Biochemist: How does a small helical binder cover a greasy patch of protein while satisfying the polar and charged groups around it? The target is the protein export chaperone SecB from Mucilaginibacter.

Target sequence: MGVTNQPRLNFVGVDISSIHVEVQNQYTNAEIKHSILPKIILPKNLPDNFKVVMDVHIESEGYFNIKTIISGLFILNMEMEDKHRDTFMHLNAPAILFPYVRSFISTLTSNLGSSMGTIIIPPQVFKGEIEVIIESPQIED

Starting minibinder: SRIERAANRAKREVADAVEDGDYDKALELQIDFGEEFRDDPNFFFYAGAIYKVYAAQQREVEERERRRNQ

Folding the sequences together gives this model.
Amino acid sequence: MGVTNQPRLNFVGVDISSIHVEVQNQYTNAEIKHSILPKIILPKNLPDNFKVVMDVHIESEGYFNIKTIISGLFILNMEMEDKHRDTFMHLNAPAILFPYVRSFISTLTSNLGSSMGTIIIPPQVFKGEIEVIIESPQIED
Amino acid sequence: SRIERAANRAKREVADAVEDGDYDKALELQIDFGEEFRDDPNFFFYAGAIYKVYAAQQREVEERERRRNQ
């Protein structure tokens, strides 16, 4: 019933729902711009679940443009206070997902051939400005 | 730094909580760290590091349980 040996937190997995890559010219160490915008999605039919969705844009003008959407699915115990659940969703969960985003980008770019090279997102591109937007289908009334 | 010292303490306490099967405490420690350091520019690094300790200890406990059930 309510008694379990199960962990209260489960990081279920990572999904990649969108990958767009354009390579225009052979990359030669020009400036790279990084933008990562996290969002929180609350699935309607799974009240213990939430997704952290990261909208990732990496580009070097004239050389390449990468856009990808990467999400992590998390399960938290519903017995947790709403304030604590909100803290975990807005703060801890994005910090858990981010290394997977970095790993994906380095793996993706390392496989695009000799014209690109491996792109590694620096840790500091993800500064303390995390805009957490909840885009779940919420009933207005 | 204060956040580094807090993170090192949280890592130890989280590992101990998971070893003891106290998953409520292990989660609370991570949330408390988030509430205290939410505005720190290095928060993502340290919060992620604390989670890695949680996940590693959980995996170790699960492996011991699997070996016992063989």
């Amino acid at each position: 019933m309510g008694v379990t040996n199960q962990p209260r937190l489960n990081f279920v997995g990572v999904d990649i729902s969108s990958i767009h890559v354009e390579v225009q010219n052979q990359y030669t160490n020009a400036e790279i711009k990084h933008s990562i915008l996290p969002k929180i999605i609350l699935p309607k039919n799974l009240p213990d679940n939430f997704k952290v969705v990261m909208d990732v844009h990496i580009e070097s003008e004239g050389y390449f443009n990468i856009k990808t959407i990467i999400s992590g699915l998390f399960i938290l115990n519903m017995e947790m206070e709403d304030k604590h659940r909100d803290t975990f969703m807005h703060l801890n969960a994005p910090a858990i997902l981010f290394p997977y985003v970095r790993s994906f980008i380095s793996t993706l770019t390392s496989n695009l051939g000799s014209s690109m090279g491996t792109i590694i997102i620096p840790p500091q591109v993800f500064k303390g400005e995390i805009e957490v937007i909840i885009e779940s289908p919420q009933i207005e009334d | 730094s204060r956040i580094e010292r807090a993170a090192n303490r949280a890592k130890r306490e989280v590992a101990d909580a998971v070893e003891d099967g106290d998953y409520d405490k292990a989660l609370e420690l991570q949330i408390d760290f988030g509430e205290e350091f939410r505005d720190d520019p290095n928060f993502f690094f340290y919060a992620g590091a604390i989670y890695k300790v949680y996940a590693a200890q959980q995996r170790e406990v699960e492996e011991r349980e699997r070996r016992r059930n063989q």

Structural biologist: The binder lays its second and third helices across target helices, strands and loops. Every structure and outcome here is predicted, not measured.

Biochemist: What happens with the binder's isoleucine 31 to proline, in helix 2, plus phenylalanine 44 to tyrosine, in helix 3?

Structural biologist: Predicted affinity is far lower, and no reliable complex emerges. In the parent sequence, Ile31 rests against target Met80, His84, Thr87 and Phe88, and Phe44 against target Pro94, Ala95, Phe98 and Phe126. Proline may disrupt the helix, or the hydroxyl may suit its oily surroundings poorly.

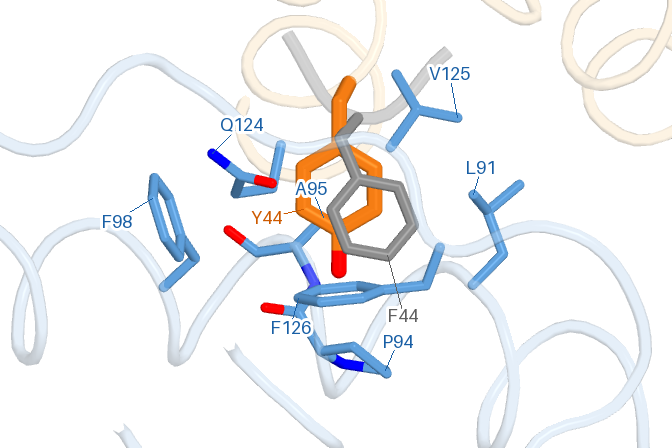
Phenylalanine 44 to tyrosine near target Pro94, Ala95 and Phe98, with the old side chain gray, the new one orange and target residues blue. Dashes in these pictures mark polar contacts in a single prediction; some don't hold up in repeat predictions, and the text doesn't count them.

Biochemist: And aspartate 24 to glutamine, in helix 2, with phenylalanine 44 to tyrosine?

Structural biologist: This pair is expected to reduce affinity greatly, and its placement is uncertain. Neutral glutamine cannot keep Asp24's salt bridge to target Arg8, but the tyrosine could equally be responsible.

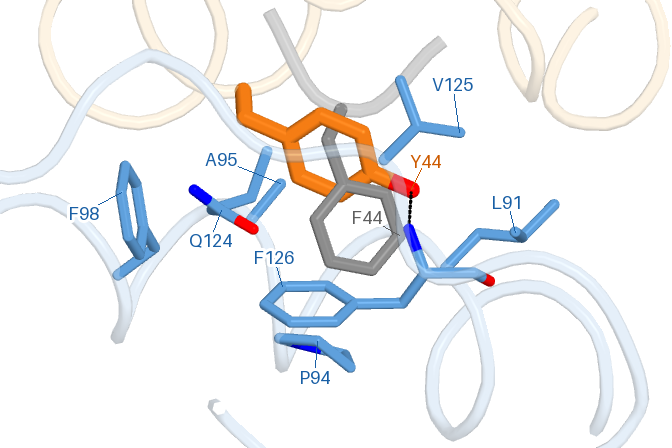
Phenylalanine 44 to tyrosine beside target Leu91, Phe98 and Phe126.

Biochemist: What about phenylalanine 44 to tyrosine with tyrosine 51 to valine, also in helix 3?

Structural biologist: It is far inferior by the score, again without a dependable pose. Valine probably cannot span target Leu9, Phe11 and Ile96 as Tyr51 does. Tyr44 is common to all these setbacks, though never tested alone.

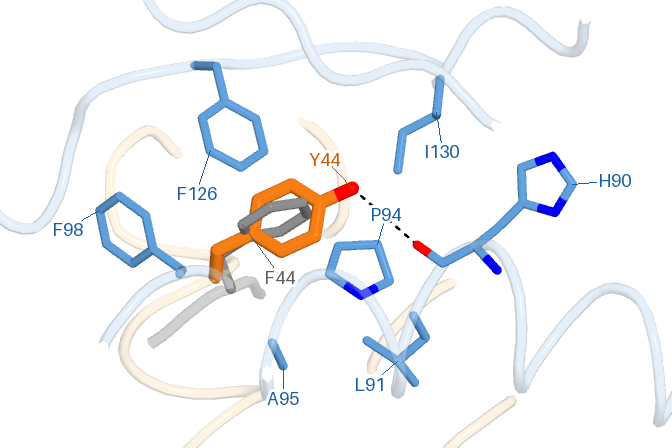
Phenylalanine 44 to tyrosine among target Pro94, Ala95 and Phe126.

Biochemist: And phenylalanine 44 to alanine?

Structural biologist: That is predicted to strengthen binding. Alanine still touches target Ala95 and Phe98, while giving up Pro94 and Phe126. The binder's Phe43 now reaches target Ala95, and its Tyr51 hydrogen-bonds to the backbone of target Phe11. Less bulk may let helix 3 settle better. Ala44 joins the parent sequence.

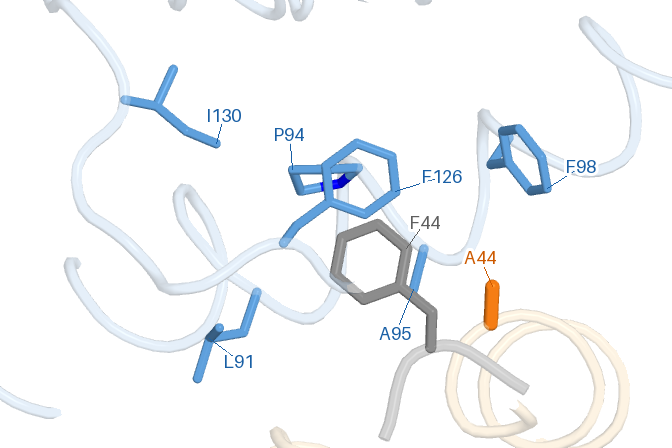
Phenylalanine 44 to alanine facing target Ala95 and Phe98.

Biochemist: How does glutamine 30 to methionine fare, in helix 2?

Structural biologist: Predicted affinity is about unchanged. The backbone hydrogen bond to target Asn92 survives, and methionine adds contact with target Leu9 to no evident benefit. Gln30 stays.

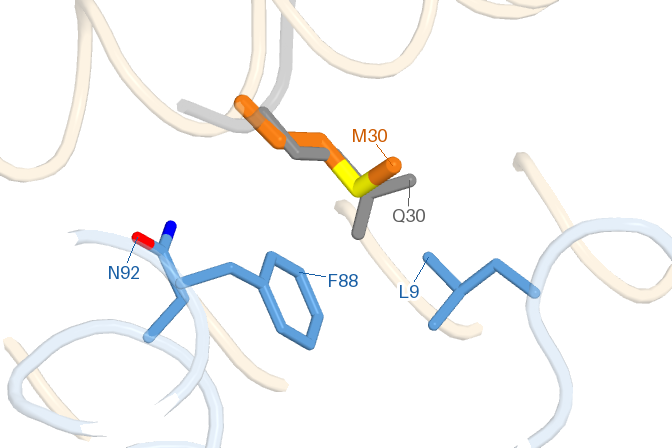
Glutamine 30 to methionine near target Leu9, Phe88 and Asn92.

Biochemist: And leucine 27 to alanine, on the same helix?

Structural biologist: The two are level by the score, so Leu27 remains. Leucine lies against target Leu76, Met80 and Phe88, whereas alanine meets Met78. The binder's Ile31 picks up target Met80, which perhaps compensates.

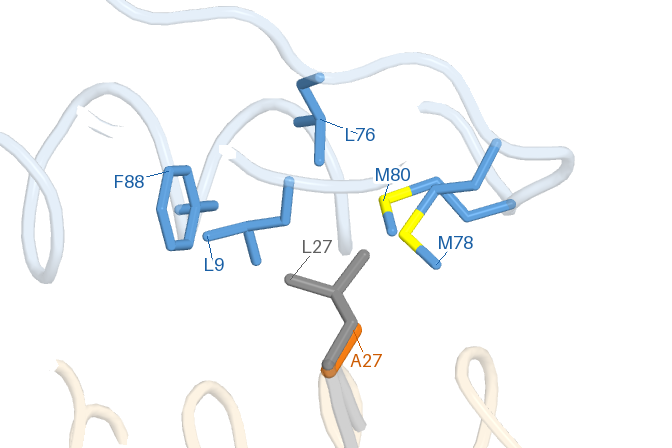
Leucine 27 to alanine with target Leu76, Met78, Met80 and Phe88.

Biochemist: What does glutamate 65 to aspartate do, late in helix 3?

Structural biologist: It is expected to leave affinity much the same, and is not kept. Neither acid makes lasting contact with the target, although the binder's Tyr23 gains a contact with target Gln6.

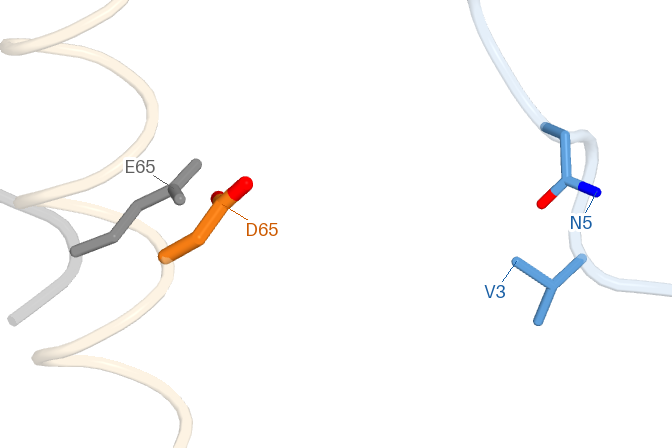
Glutamate 65 to aspartate with target Val3 and Asn5.

Biochemist: Suppose aspartate 20 to glutamate, in helix 1, accompanies aspartate 24 to leucine?

Structural biologist: Together they are predicted to weaken binding severely, leaving no trustworthy pose. Asp20 has no steady target partner, while leucine cannot pair with target Arg8 as Asp24 does. An oily group may suit that polar edge poorly, but the substitutions cannot be separated.

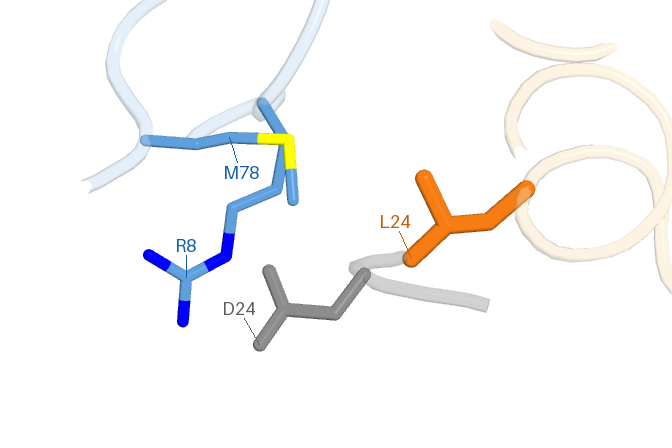
Aspartate 24 to leucine, laid onto the parent's pose, near target Arg8 and Met78.

Biochemist: And isoleucine 31 to leucine?

Structural biologist: Predicted affinity is much lower. Leucine touches the same target His84, Thr87 and Phe88, yet the binder shifts and its Leu27 loses target Met80. The side chains are isomers, so the position of the branch probably matters to the fit.

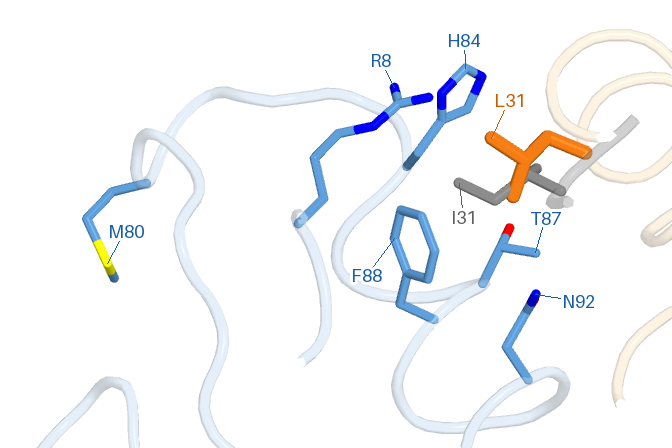
Isoleucine 31 to leucine against target His84, Thr87 and Phe88.

Biochemist: What of tyrosine 23 to asparagine, in helix 2?

Structural biologist: Little change in binding is predicted, and Tyr23 is retained. Both residues lean on target Arg8, and asparagine adds hydrogen bonds to the backbone of target Thr4 and Gln6. These may merely replace bonds to water.

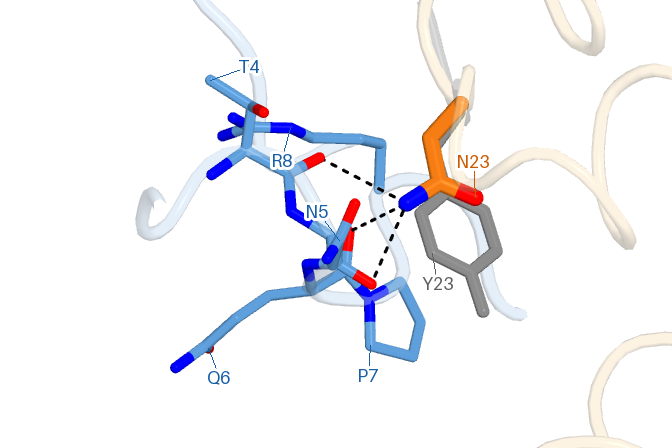
Tyrosine 23 to asparagine beside target Thr4, Gln6 and Arg8.

Biochemist: And arginine 38 to proline, in the loop between helices 2 and 3?

Structural biologist: This round is expected to reduce affinity sharply, with no convincing complex. Arg38 rests on target Leu91. Proline lacks its reach and may also distort the connecting loop.

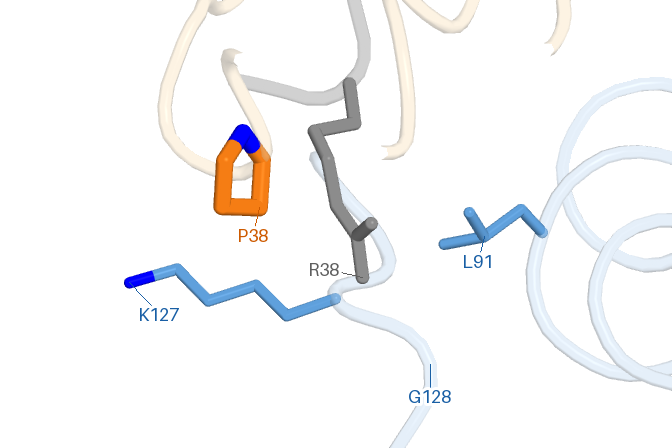
Arginine 38 to proline near target Leu91, Lys127 and Gly128.

Biochemist: How about alanine 47 to methionine, in helix 3?

Structural biologist: Predicted affinity is higher. Alanine only grazes target Ala95 and Ile96, whereas methionine nestles against both and Asn92. Its flexible, nonpolar chain seems to fill spare room. Met47 is carried forward alongside Ala44.

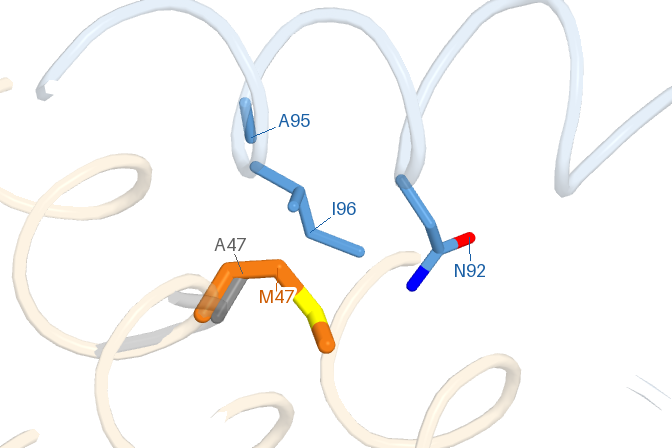
Alanine 47 to methionine against target Asn92, Ala95 and Ile96.

Biochemist: And tyrosine 51 to tryptophan, a turn further along?

Structural biologist: The variant is far inferior by the score. Tryptophan still covers target Leu9, Phe11 and Ile96 but loses the hydrogen bond to the Phe11 backbone. The missing hydroxyl and the larger ring could both contribute.

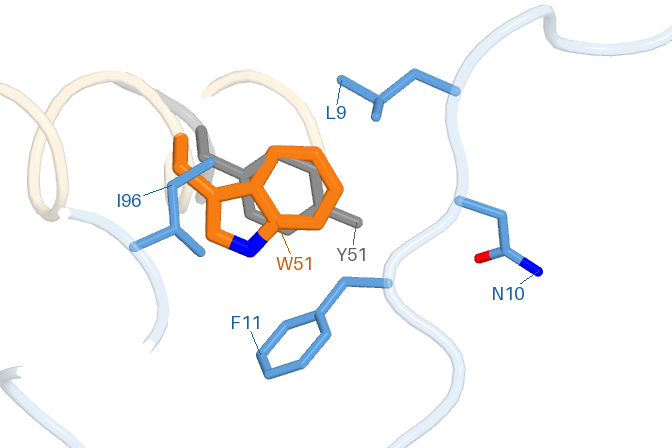
Tyrosine 51 to tryptophan beside target Leu9, Phe11 and Ile96.

Biochemist: What comes of alanine 44 to lysine?

Structural biologist: It is predicted to weaken binding greatly, and the binder cannot be placed reliably. Lysine would bring length and charge to where alanine meets target Ala95 and Phe98. That spot apparently tolerates phenylalanine but prefers something small and nonpolar.

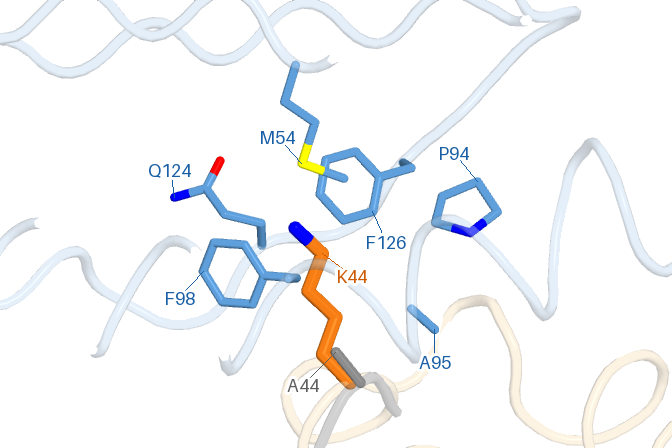
Alanine 44 to lysine, laid onto the parent's pose, near target Ala95, Phe98 and Phe126.

Biochemist: And aspartate 40 to methionine, in the loop before helix 3?

Structural biologist: Predicted affinity is far lower, with no credible pose. Asp40 has no persistent target contact, so the interface offers no explanation. It might help shape the binder's own loop.

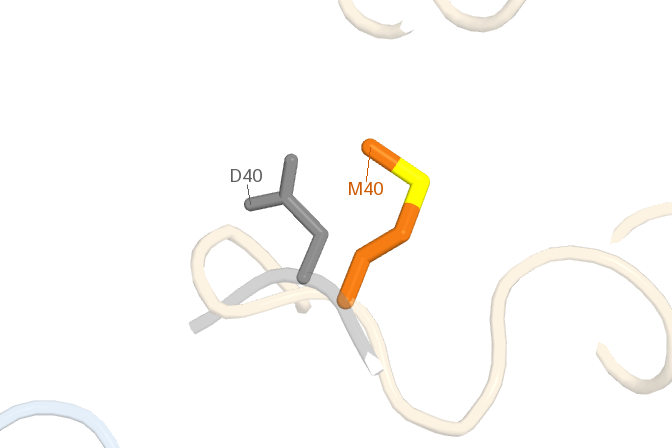
Aspartate 40 to methionine, laid onto the parent's pose, with no target residue close enough to draw.

Biochemist: What about aspartate 24 to lysine with phenylalanine 45 to aspartate, in helices 2 and 3?

Structural biologist: The pair is expected to enhance affinity, and both enter the parent sequence. Lys24 gives up the salt bridge to target Arg8 for contact with Pro7 and a backbone hydrogen bond to Gln6. The binder's Tyr23 also leaves target Arg8 and bonds to Gln6, while its Leu27 reaches target Pro7. Phe45 has no stable target partner, but Asp45 forms a salt bridge with target Arg102. Neither substitution can be credited alone, though the Arg8 bridge looks dispensable here.

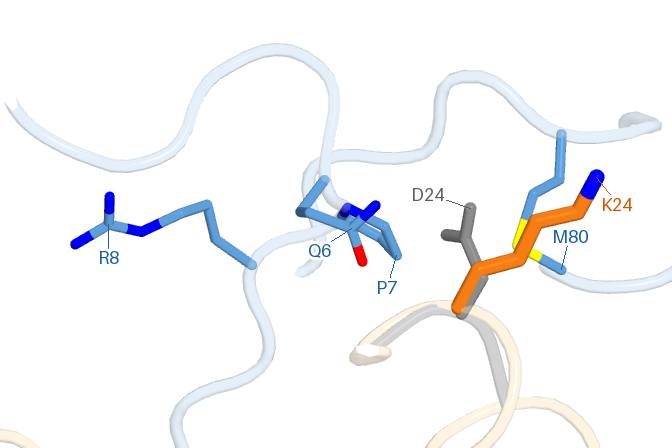
Aspartate 24 to lysine near target Gln6, Pro7 and Arg8.

Biochemist: Which design is best overall?

Structural biologist: The one with Lys24, Ala44, Asp45 and Met47. Its predicted affinity is far higher than the starting design's, and its interface is confidently modelled.

Final sequence: SRIERAANRAKREVADAVEDGDYKKALELQIDFGEEFRDDPNFADYMGAIYKVYAAQQREVEERERRRNQ

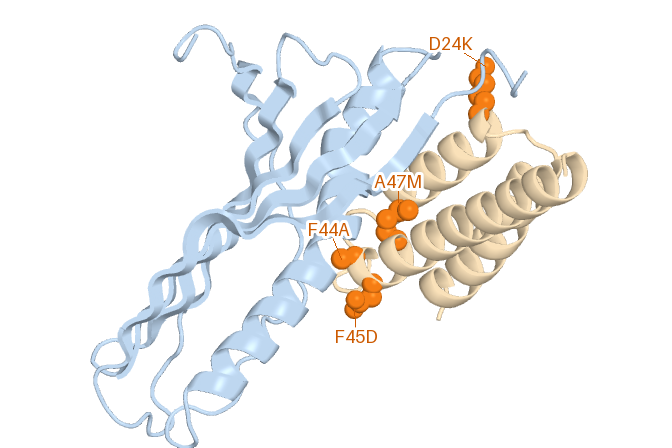
The whole final complex, with the target pale blue, the binder pale orange and side chains that differ from the start as orange spheres.

Biochemist: So what does this target want from a binder?

Structural biologist: The predictions favor a nonpolar center with carefully matched shapes. On binder helix 3, that means small Ala44 against target Ala95 and Phe98, longer Met47 against target Ala95 and Ile96, and Tyr51 covering target Leu9 and Phe11 while bonding to the backbone. The binder's Ile31 suits target His84 and Thr87, and its Arg38 and Phe43 cover target Leu91.

At the edges, they favor binder Lys24 by the target's Gln6 loop together with Asp45 opposite target Arg102. Binder positions 23, 27, 30 and 65 tolerate the substitutions tried.

They disfavor leucine at binder position 31, proline at 38, methionine at 40, lysine at 44 and tryptophan at 51. Pro31, Tyr44, Val51, Gln24, Leu24 and Glu20 are suspect only in combination. Throughout, fit appears to matter more than simply adding contacts.